# Mutations in a minibinder against a Tannerella forsythia DUF6633 protein

The target is a DUF6633 family protein from Tannerella forsythia.

Target sequence: MCRDEDRIFDRDQTESFPSLNRIRLAFGAETSETLVFLHLKDFCNAEGIKNYNPIQMQDIGEVITSEYGFINVGELAVFFRKLKAGKYGRTFGNSLQCTAITGALNEFLAYRSREIDRIEQRKREAERNKLFEIKEQTDQKQ

Starting binder sequence: MSKEEKLKERIAEAAIKVIAKLKKLVGEIDEKNVEKIKKEAEKMSLKELRKKIFELSQKIDVKKKDEFPEIISEEVKKI

This is the structural model for those sequences.
Amino acid sequence: MCRDEDRIFDRDQTESFPSLNRIRLAFGAETSETLVFLHLKDFCNAEGIKNYNPIQMQDIGEVITSEYGFINVGELAVFFRKLKAGKYGRTFGNSLQCTAITGALNEFLAYRSREIDRIEQRKREAERNKLFEIKEQTDQKQ
Amino acid sequence: MSKEEKLKERIAEAAIKVIAKLKKLVGEIDEKNVEKIKKEAEKMSLKELRKKIFELSQKIDVKKKDEFPEIISEEVKKI
């Protein structure tokens, strides 16, 4: 099943998934920071993380908005889903640390790059197959 | 309208609904006042909404509650 997730990483589908930078520029940093805050609160609740500081929550939202603003809203959701699934091997214990979140996010960027490359490869393969079909039709003799 | 403007509205709506649900959970309101609280929250800035969510989260009993994760997760999924 080809999934909506492939569209999130498709560079030809940028209009469907605005980046955090685009949201920040359109509606101010508070809008982007609030989206990150909601995802982060959801993560902390799901993991039972209770030893956190409101300054840390604000700082993480600001860091993601400013330093990772090229990520689109779909990619952000995928990241937090994978983080909840334990994909990035970070140990939070009962506390939240900005460097743990950004470290995991850097691992996600590697995954993101592989998905972008995979989708681009698929597009090139489809284009080559189309050209091959056209050539076969042209070369056919009777 | 634009997908960006709809997204901003969804973000604000999610935050407001989380506040209303958290206030119910901590016993500050009953079901009859939910819509009143939502209307009051619509006048708050996004920064104020975040502060309120954090404040309400601190009041919740620290017993591990499945309901608490569902409250926020449910609204985040709608974004």
């Amino acid at each position: 099943m080809c999934r909506d997730e492939d569209r999130i990483f498709d560079r030809d589908q940028t209009e469907s998934f605005p980046s955090l930078n685009r949201i920040r520029l359109a509606f101010g940093a508070e809008t982007s920071e609030t989206l990150v805050f909601l995802h982060l609160k959801d993560f902390c609740n799901a993991e039972g993380i209770k030893n956190y500081n409101p300054i840390q929550m604000q700082d993480i939202g600001e860091v993601i908005t400013s330093e990772y603003g090229f990520i689109n809203v779909g990619e952000l959701a995928v990241f937090f889903r994978k983080l909840k699934a334990g994909k990035y091997g970070r140990t939070f214990g009962n506390s939240l640390q900005c460097t743990a979140i950004t470290g995991a996010l850097n691992e996600f960027l590697a995954y993101r790059s592989r998905e972008i490359d995979r989708i681009e490869q698929r597009k090139r393969e489809a284009e080559r197959n189309k050209l091959f079909e056209i050539k076969e039709q042209t070369d056919q003799k009777q | 309208m634009s997908k960006e403007e709809k997204l901003k509205e969804r973000i604000a709506e999610a935050a407001i609904k989380v506040i209303a649900k958290l206030k119910k959970l901590v016993g500050e309101i009953d079901e009859k006042n939910v819509e009143k609280i939502k209307k009051e929250a619509e006048k708050m800035s996004l920064k104020e909404l975040r502060k309120k969510i954090f404040e309400l989260s601190q009041k919740i009993d620290v017993k591990k509650k499945d309901e608490f994760p569902e409250i926020i997760s449910e609204e985040v999924k709608k974004i």

All structures and binding outcomes here come from prediction rather than measurement.

## E4A, F54H, I72N and S73M

The starting binder is the first reference. Its E4 forms a salt bridge with target R22, F54 rests on target Y52, N53 and P54, I72 meets target K41 and D42, and the S73 backbone hydrogen-bonds to that D42. With E4A, F54H, I72N and S73M swapped in, predicted binding ends up far weaker. The mutant cannot be placed reliably; lost charge pairing and nonpolar packing may both contribute.

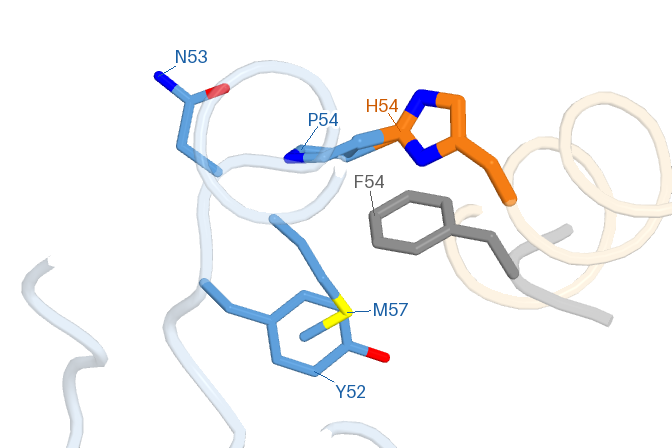
F54H beside target Y52, N53 and P54, with the old side chain gray, the new one orange and target residues blue. In every panel, a dashed line is a polar contact in that particular model; the description keeps to bonds found in a majority of the models.

## A15I

A15I enlarges a helix 1 residue that only grazes target L38. The substitution reduces predicted affinity and leaves the binding mode uncertain. There may be too little room for a branched side chain.

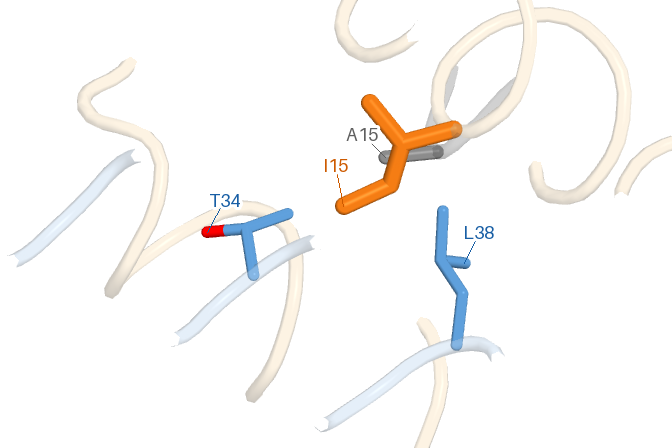
A15I with target T34 and L38.

## F68M

F68M replaces a helix 4 ring lying against target N45. As a variant of the reference, it is predicted to bind about equally well, and it is not retained. Methionine keeps the contact, although binder I72 loses target K41, so the ring appears dispensable.

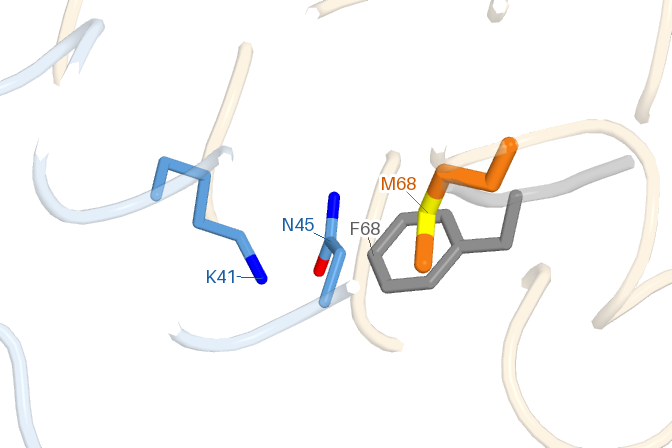
F68M near target K41 and N45.

## L46A and F68M

L46A shortens a helix 3 leucine that touches target E30, T31 and T34, while F68M again alters the contact with target N45. The prediction classifies this mutant as affinity-reducing, and gives no dependable structure of the complex. Since F68M alone is neutral, the loss of leucine's packing is the likely cause.

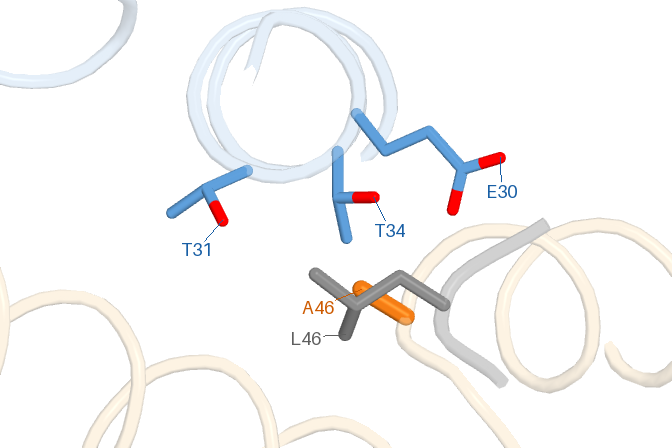
L46A laid onto the reference pose, with target E30, T31 and T34.

## S57D

Binder S57, in helix 3, scarcely reaches target K41. Swapping in S57D yields a far stronger binder in the model, and this becomes the reference. Aspartate packs against target K41, forms a salt bridge with it and hydrogen-bonds to target N45. Elsewhere, binder F54 gains target F37, while L46 loses target T34, and F68 and P69 lose target N45. Pairing a carboxylate with the positive lysine plausibly outweighs these losses.

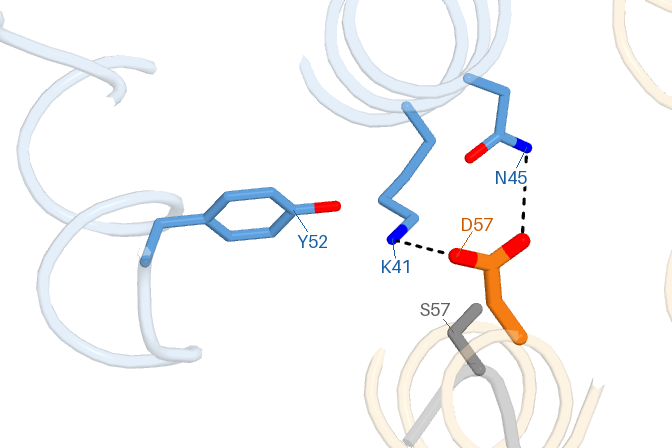
S57D with target K41, N45 and Y52.

## L7I, N33G, F68E and I72V

L7I alters a contact with target P18, I23 and V73, and I72V one with target K41 and D42. N33G and F68E change residues that have no stable partner on the target. Together the substitutions enhance predicted affinity, and all four enter the reference.

Binder I7 and V72 keep their predecessors' partners, G33 makes no lasting contact, and E68 forms a salt bridge with target K41 while touching target N45. Other contacts shift: binder L46 regains target T34, for example, and D57 loses its hydrogen bond. A second acid beside the lysine is an attractive explanation, but no mutation is isolated.

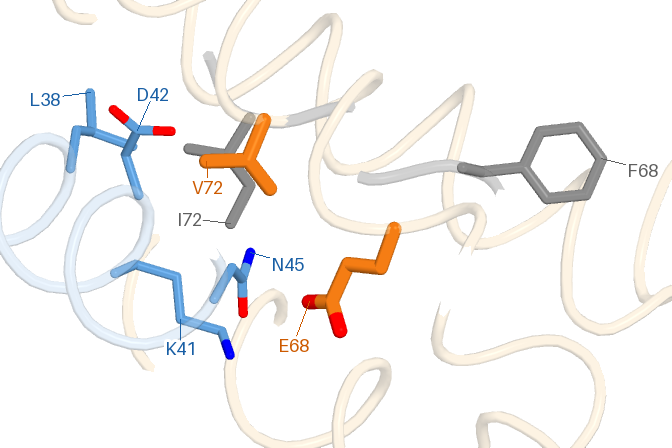
I72V and F68E with target L38, K41, D42 and N45.

## E5F, K8Y, L46S and K65Y

Binder E5 and K8 both touch target F27, K8 and L46 share target T31, and K65 lies near the like charge of target K41. The mutant carrying E5F, K8Y, L46S and K65Y is expected to be a far weaker binder than the reference. Its placement is unresolved. A small polar serine may forfeit the packing of L46, as alanine seems to, though the three new rings cannot be excluded as causes.

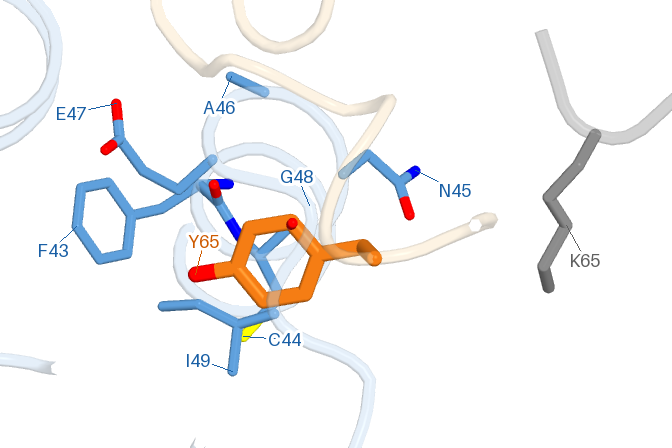
K65Y laid onto the reference pose, beside target residues F43 to I49.

## R50W

R50W replaces a helix 3 arginine that hydrogen-bonds to target T34, Q58 and the E30 backbone, and lies against target T34 and F37. The mutant is computed to be strongly affinity-reducing. Tryptophan still touches target T34, F37 and Q58, but makes none of the hydrogen bonds. Bulk apparently cannot replace the guanidinium group, which donates to several acceptors at once.

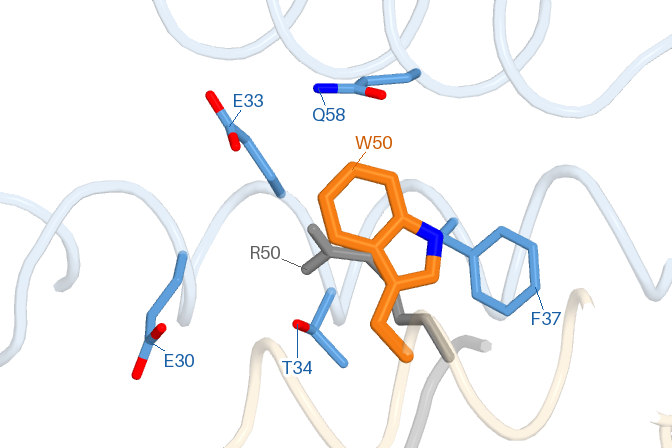
R50W with target E30, T34, F37 and Q58.

## K3A and K8F

K3A and K8F remove two helix 1 lysines, the first touching target E15, S16 and P18, the second target F27 and T31. With both swapped in, the binder ends up stronger in the prediction and becomes the reference. A3 retains target E15 and P18, and F8 retains both partners, while binder E4 loses target P18. Phenylalanine probably suits the aromatic target F27 better than a charged lysine does, although K3A may share the credit.

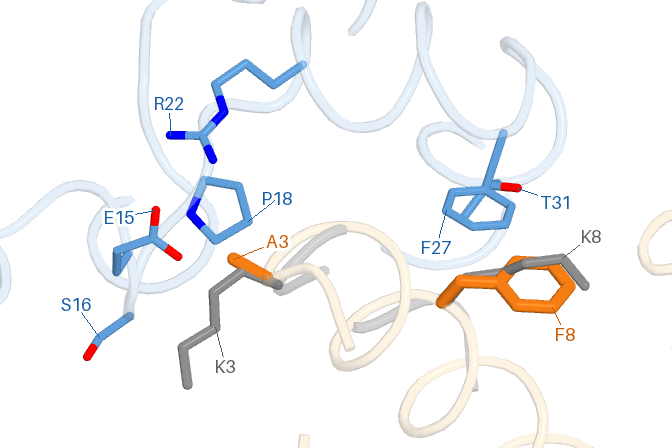
K3A and K8F with target E15, P18, F27 and T31.

## E4W and E68D

E4W and E68D alter two salt-bridging glutamates: E4 pairs with target R22 and also touches target I23, A26 and F27, while E68 pairs with target K41. The substitutions greatly reduce modelled affinity. W4 packs broadly and hydrogen-bonds to target E15, and D68 hydrogen-bonds to target N45, but both salt bridges disappear, as does the packing of binder A3 and E5. Tryptophan lacks the charge and aspartate may lack the reach; either could account for the loss.

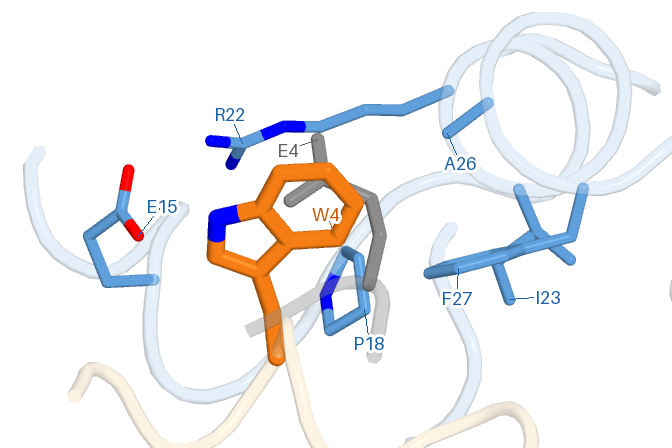
E4W with target E15, P18, R22, A26 and F27.

## F8D

F8D puts an acid in place of the ring resting on target F27 and T31. This variant of the reference is predicted to be a far weaker binder, with no trustworthy bound arrangement. Both phenylalanine and the long stem of lysine offer nonpolar surface here, whereas aspartate probably presses a charge against the target's ring.

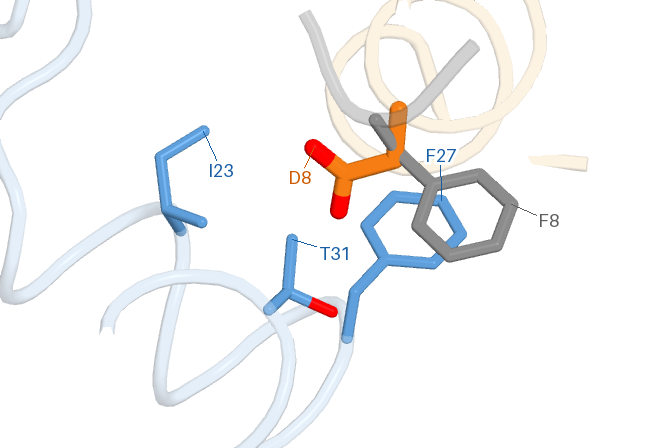
F8D laid onto the reference pose, with target I23, F27 and T31.

## R50I and E68Y

R50I removes the hydrogen-bonding arginine, which in this reference also pairs with target E33, and E68Y removes a salt bridge to target K41. By prediction, the mutant falls in the affinity-reducing class. I50 keeps only the packing against target T34 and F37, while Y68 touches target K41 and N45 and hydrogen-bonds to the lysine. Extra packing by binder E4 and F54 seems insufficient to repay the lost polar interactions.

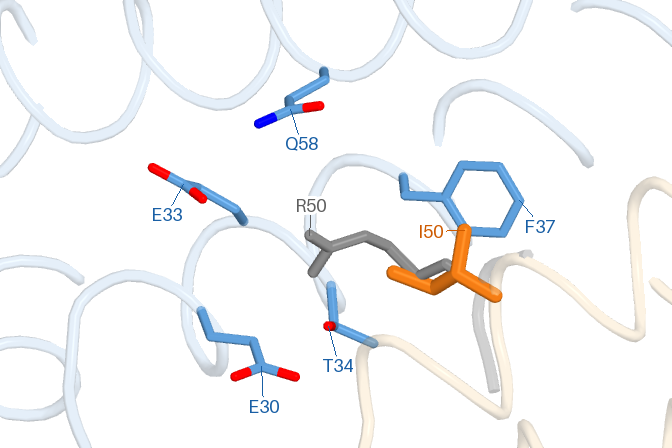
R50I with target E33, T34, F37 and Q58.

## I7L and V72I

I7L and V72I restore two starting residues, where I7 touches target P18, I23 and V73, and V72 touches target K41 and D42. Swapping them in leaves computed binding about the same, and the reference stands. L7 loses only target P18, and I72 keeps both partners. These sites appear to tolerate similar aliphatic residues, which indirectly points to F68E in the earlier four-mutation gain.

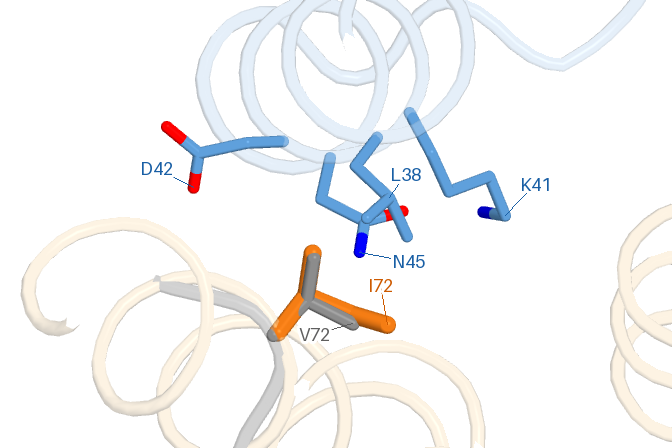
V72I with target L38, K41 and D42.

## L46I and I53V

L46I reshapes the leucine against target E30, T31 and T34, and I53V trims a contact with target F37. Although conservative, the substitutions sharply reduce predicted affinity. No reliable contacts are available to explain this. Branching nearer the backbone may fit poorly at position 46, or valine may fall short of the target's ring.

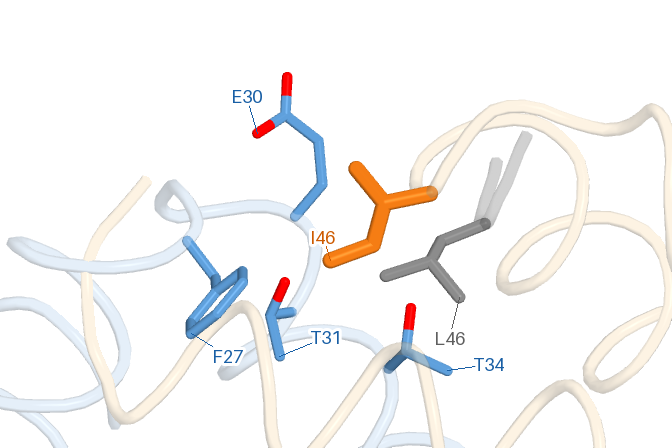
L46I laid onto the reference pose, with target E30, T31 and T34.

## E4K, F54A, D57L and E68Y

E4K reverses the charge facing target R22, D57L and E68Y remove both acids paired with target K41, and F54A deletes the ring on target Y52, N53 and P54. The mutant is modelled as a far weaker binder than the reference, and its position on the target is uncertain. Disrupted charge pairing is a likely cause, inseparable here from the lost ring.

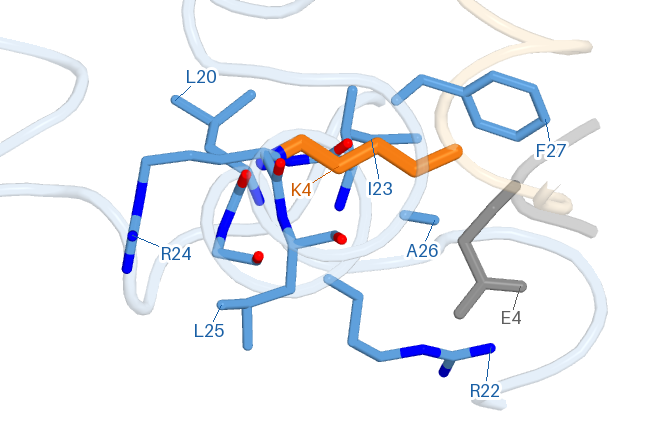
E4K laid onto the reference pose, beside target residues L20 to F27, including R22.

## L46T and I79L

L46T introduces a smaller, polar residue at the contact with target E30, T31 and T34, and I79L changes the binder's terminal residue, which touches target L35. The predicted classification is strongly affinity-reducing, without a well-defined complex. Every mutant that replaces L46 fares worse, suggesting that leucine's shape matters, although each also carries another mutation.

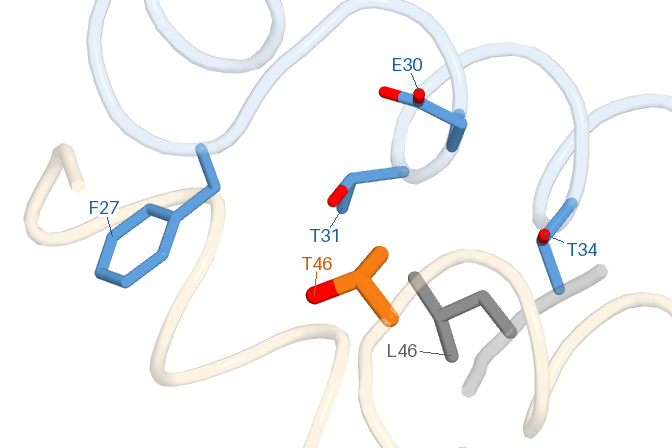
L46T laid onto the reference pose, with target F27, E30, T31 and T34.

## The final design and the target's preferences

The best design carries K3A, L7I, K8F, N33G, S57D, F68E and I72V. It is predicted to bind far more strongly than the starting binder, through a confidently modelled interface.

Final binder sequence: MSAEEKIFERIAEAAIKVIAKLKKLVGEIDEKGVEKIKKEAEKMSLKELRKKIFELDQKIDVKKKDEEPEIVSEEVKKI

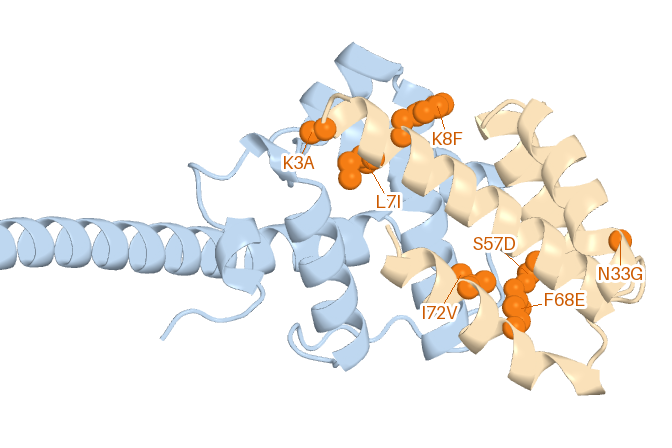
The final complex, with the target pale blue, the binder pale orange and side chains that differ from the start as orange spheres.

The predictions favor acids facing the target's basic residues. The clearest case is binder D57 against target K41, with support from combined mutations for E68 at the same lysine and E4 at target R22. They also favor arginine at binder position 50, for its polar bonds to target E30, E33, T34 and Q58.

Around these pairs, the favored packing uses phenylalanine at binder position 8 against target F27, leucine at 46, and a small residue at 15. Position 7 accepts isoleucine or leucine, and 72 valine or isoleucine. Binder I11, I53, F54, V76 and I79 supply further nonpolar contacts, though none is tested alone. The predictions argue against aspartate at position 8, added bulk at 15, replacing L46, and trading R50 or the salt-bridging acids for hydrophobic side chains, even where new contacts appear.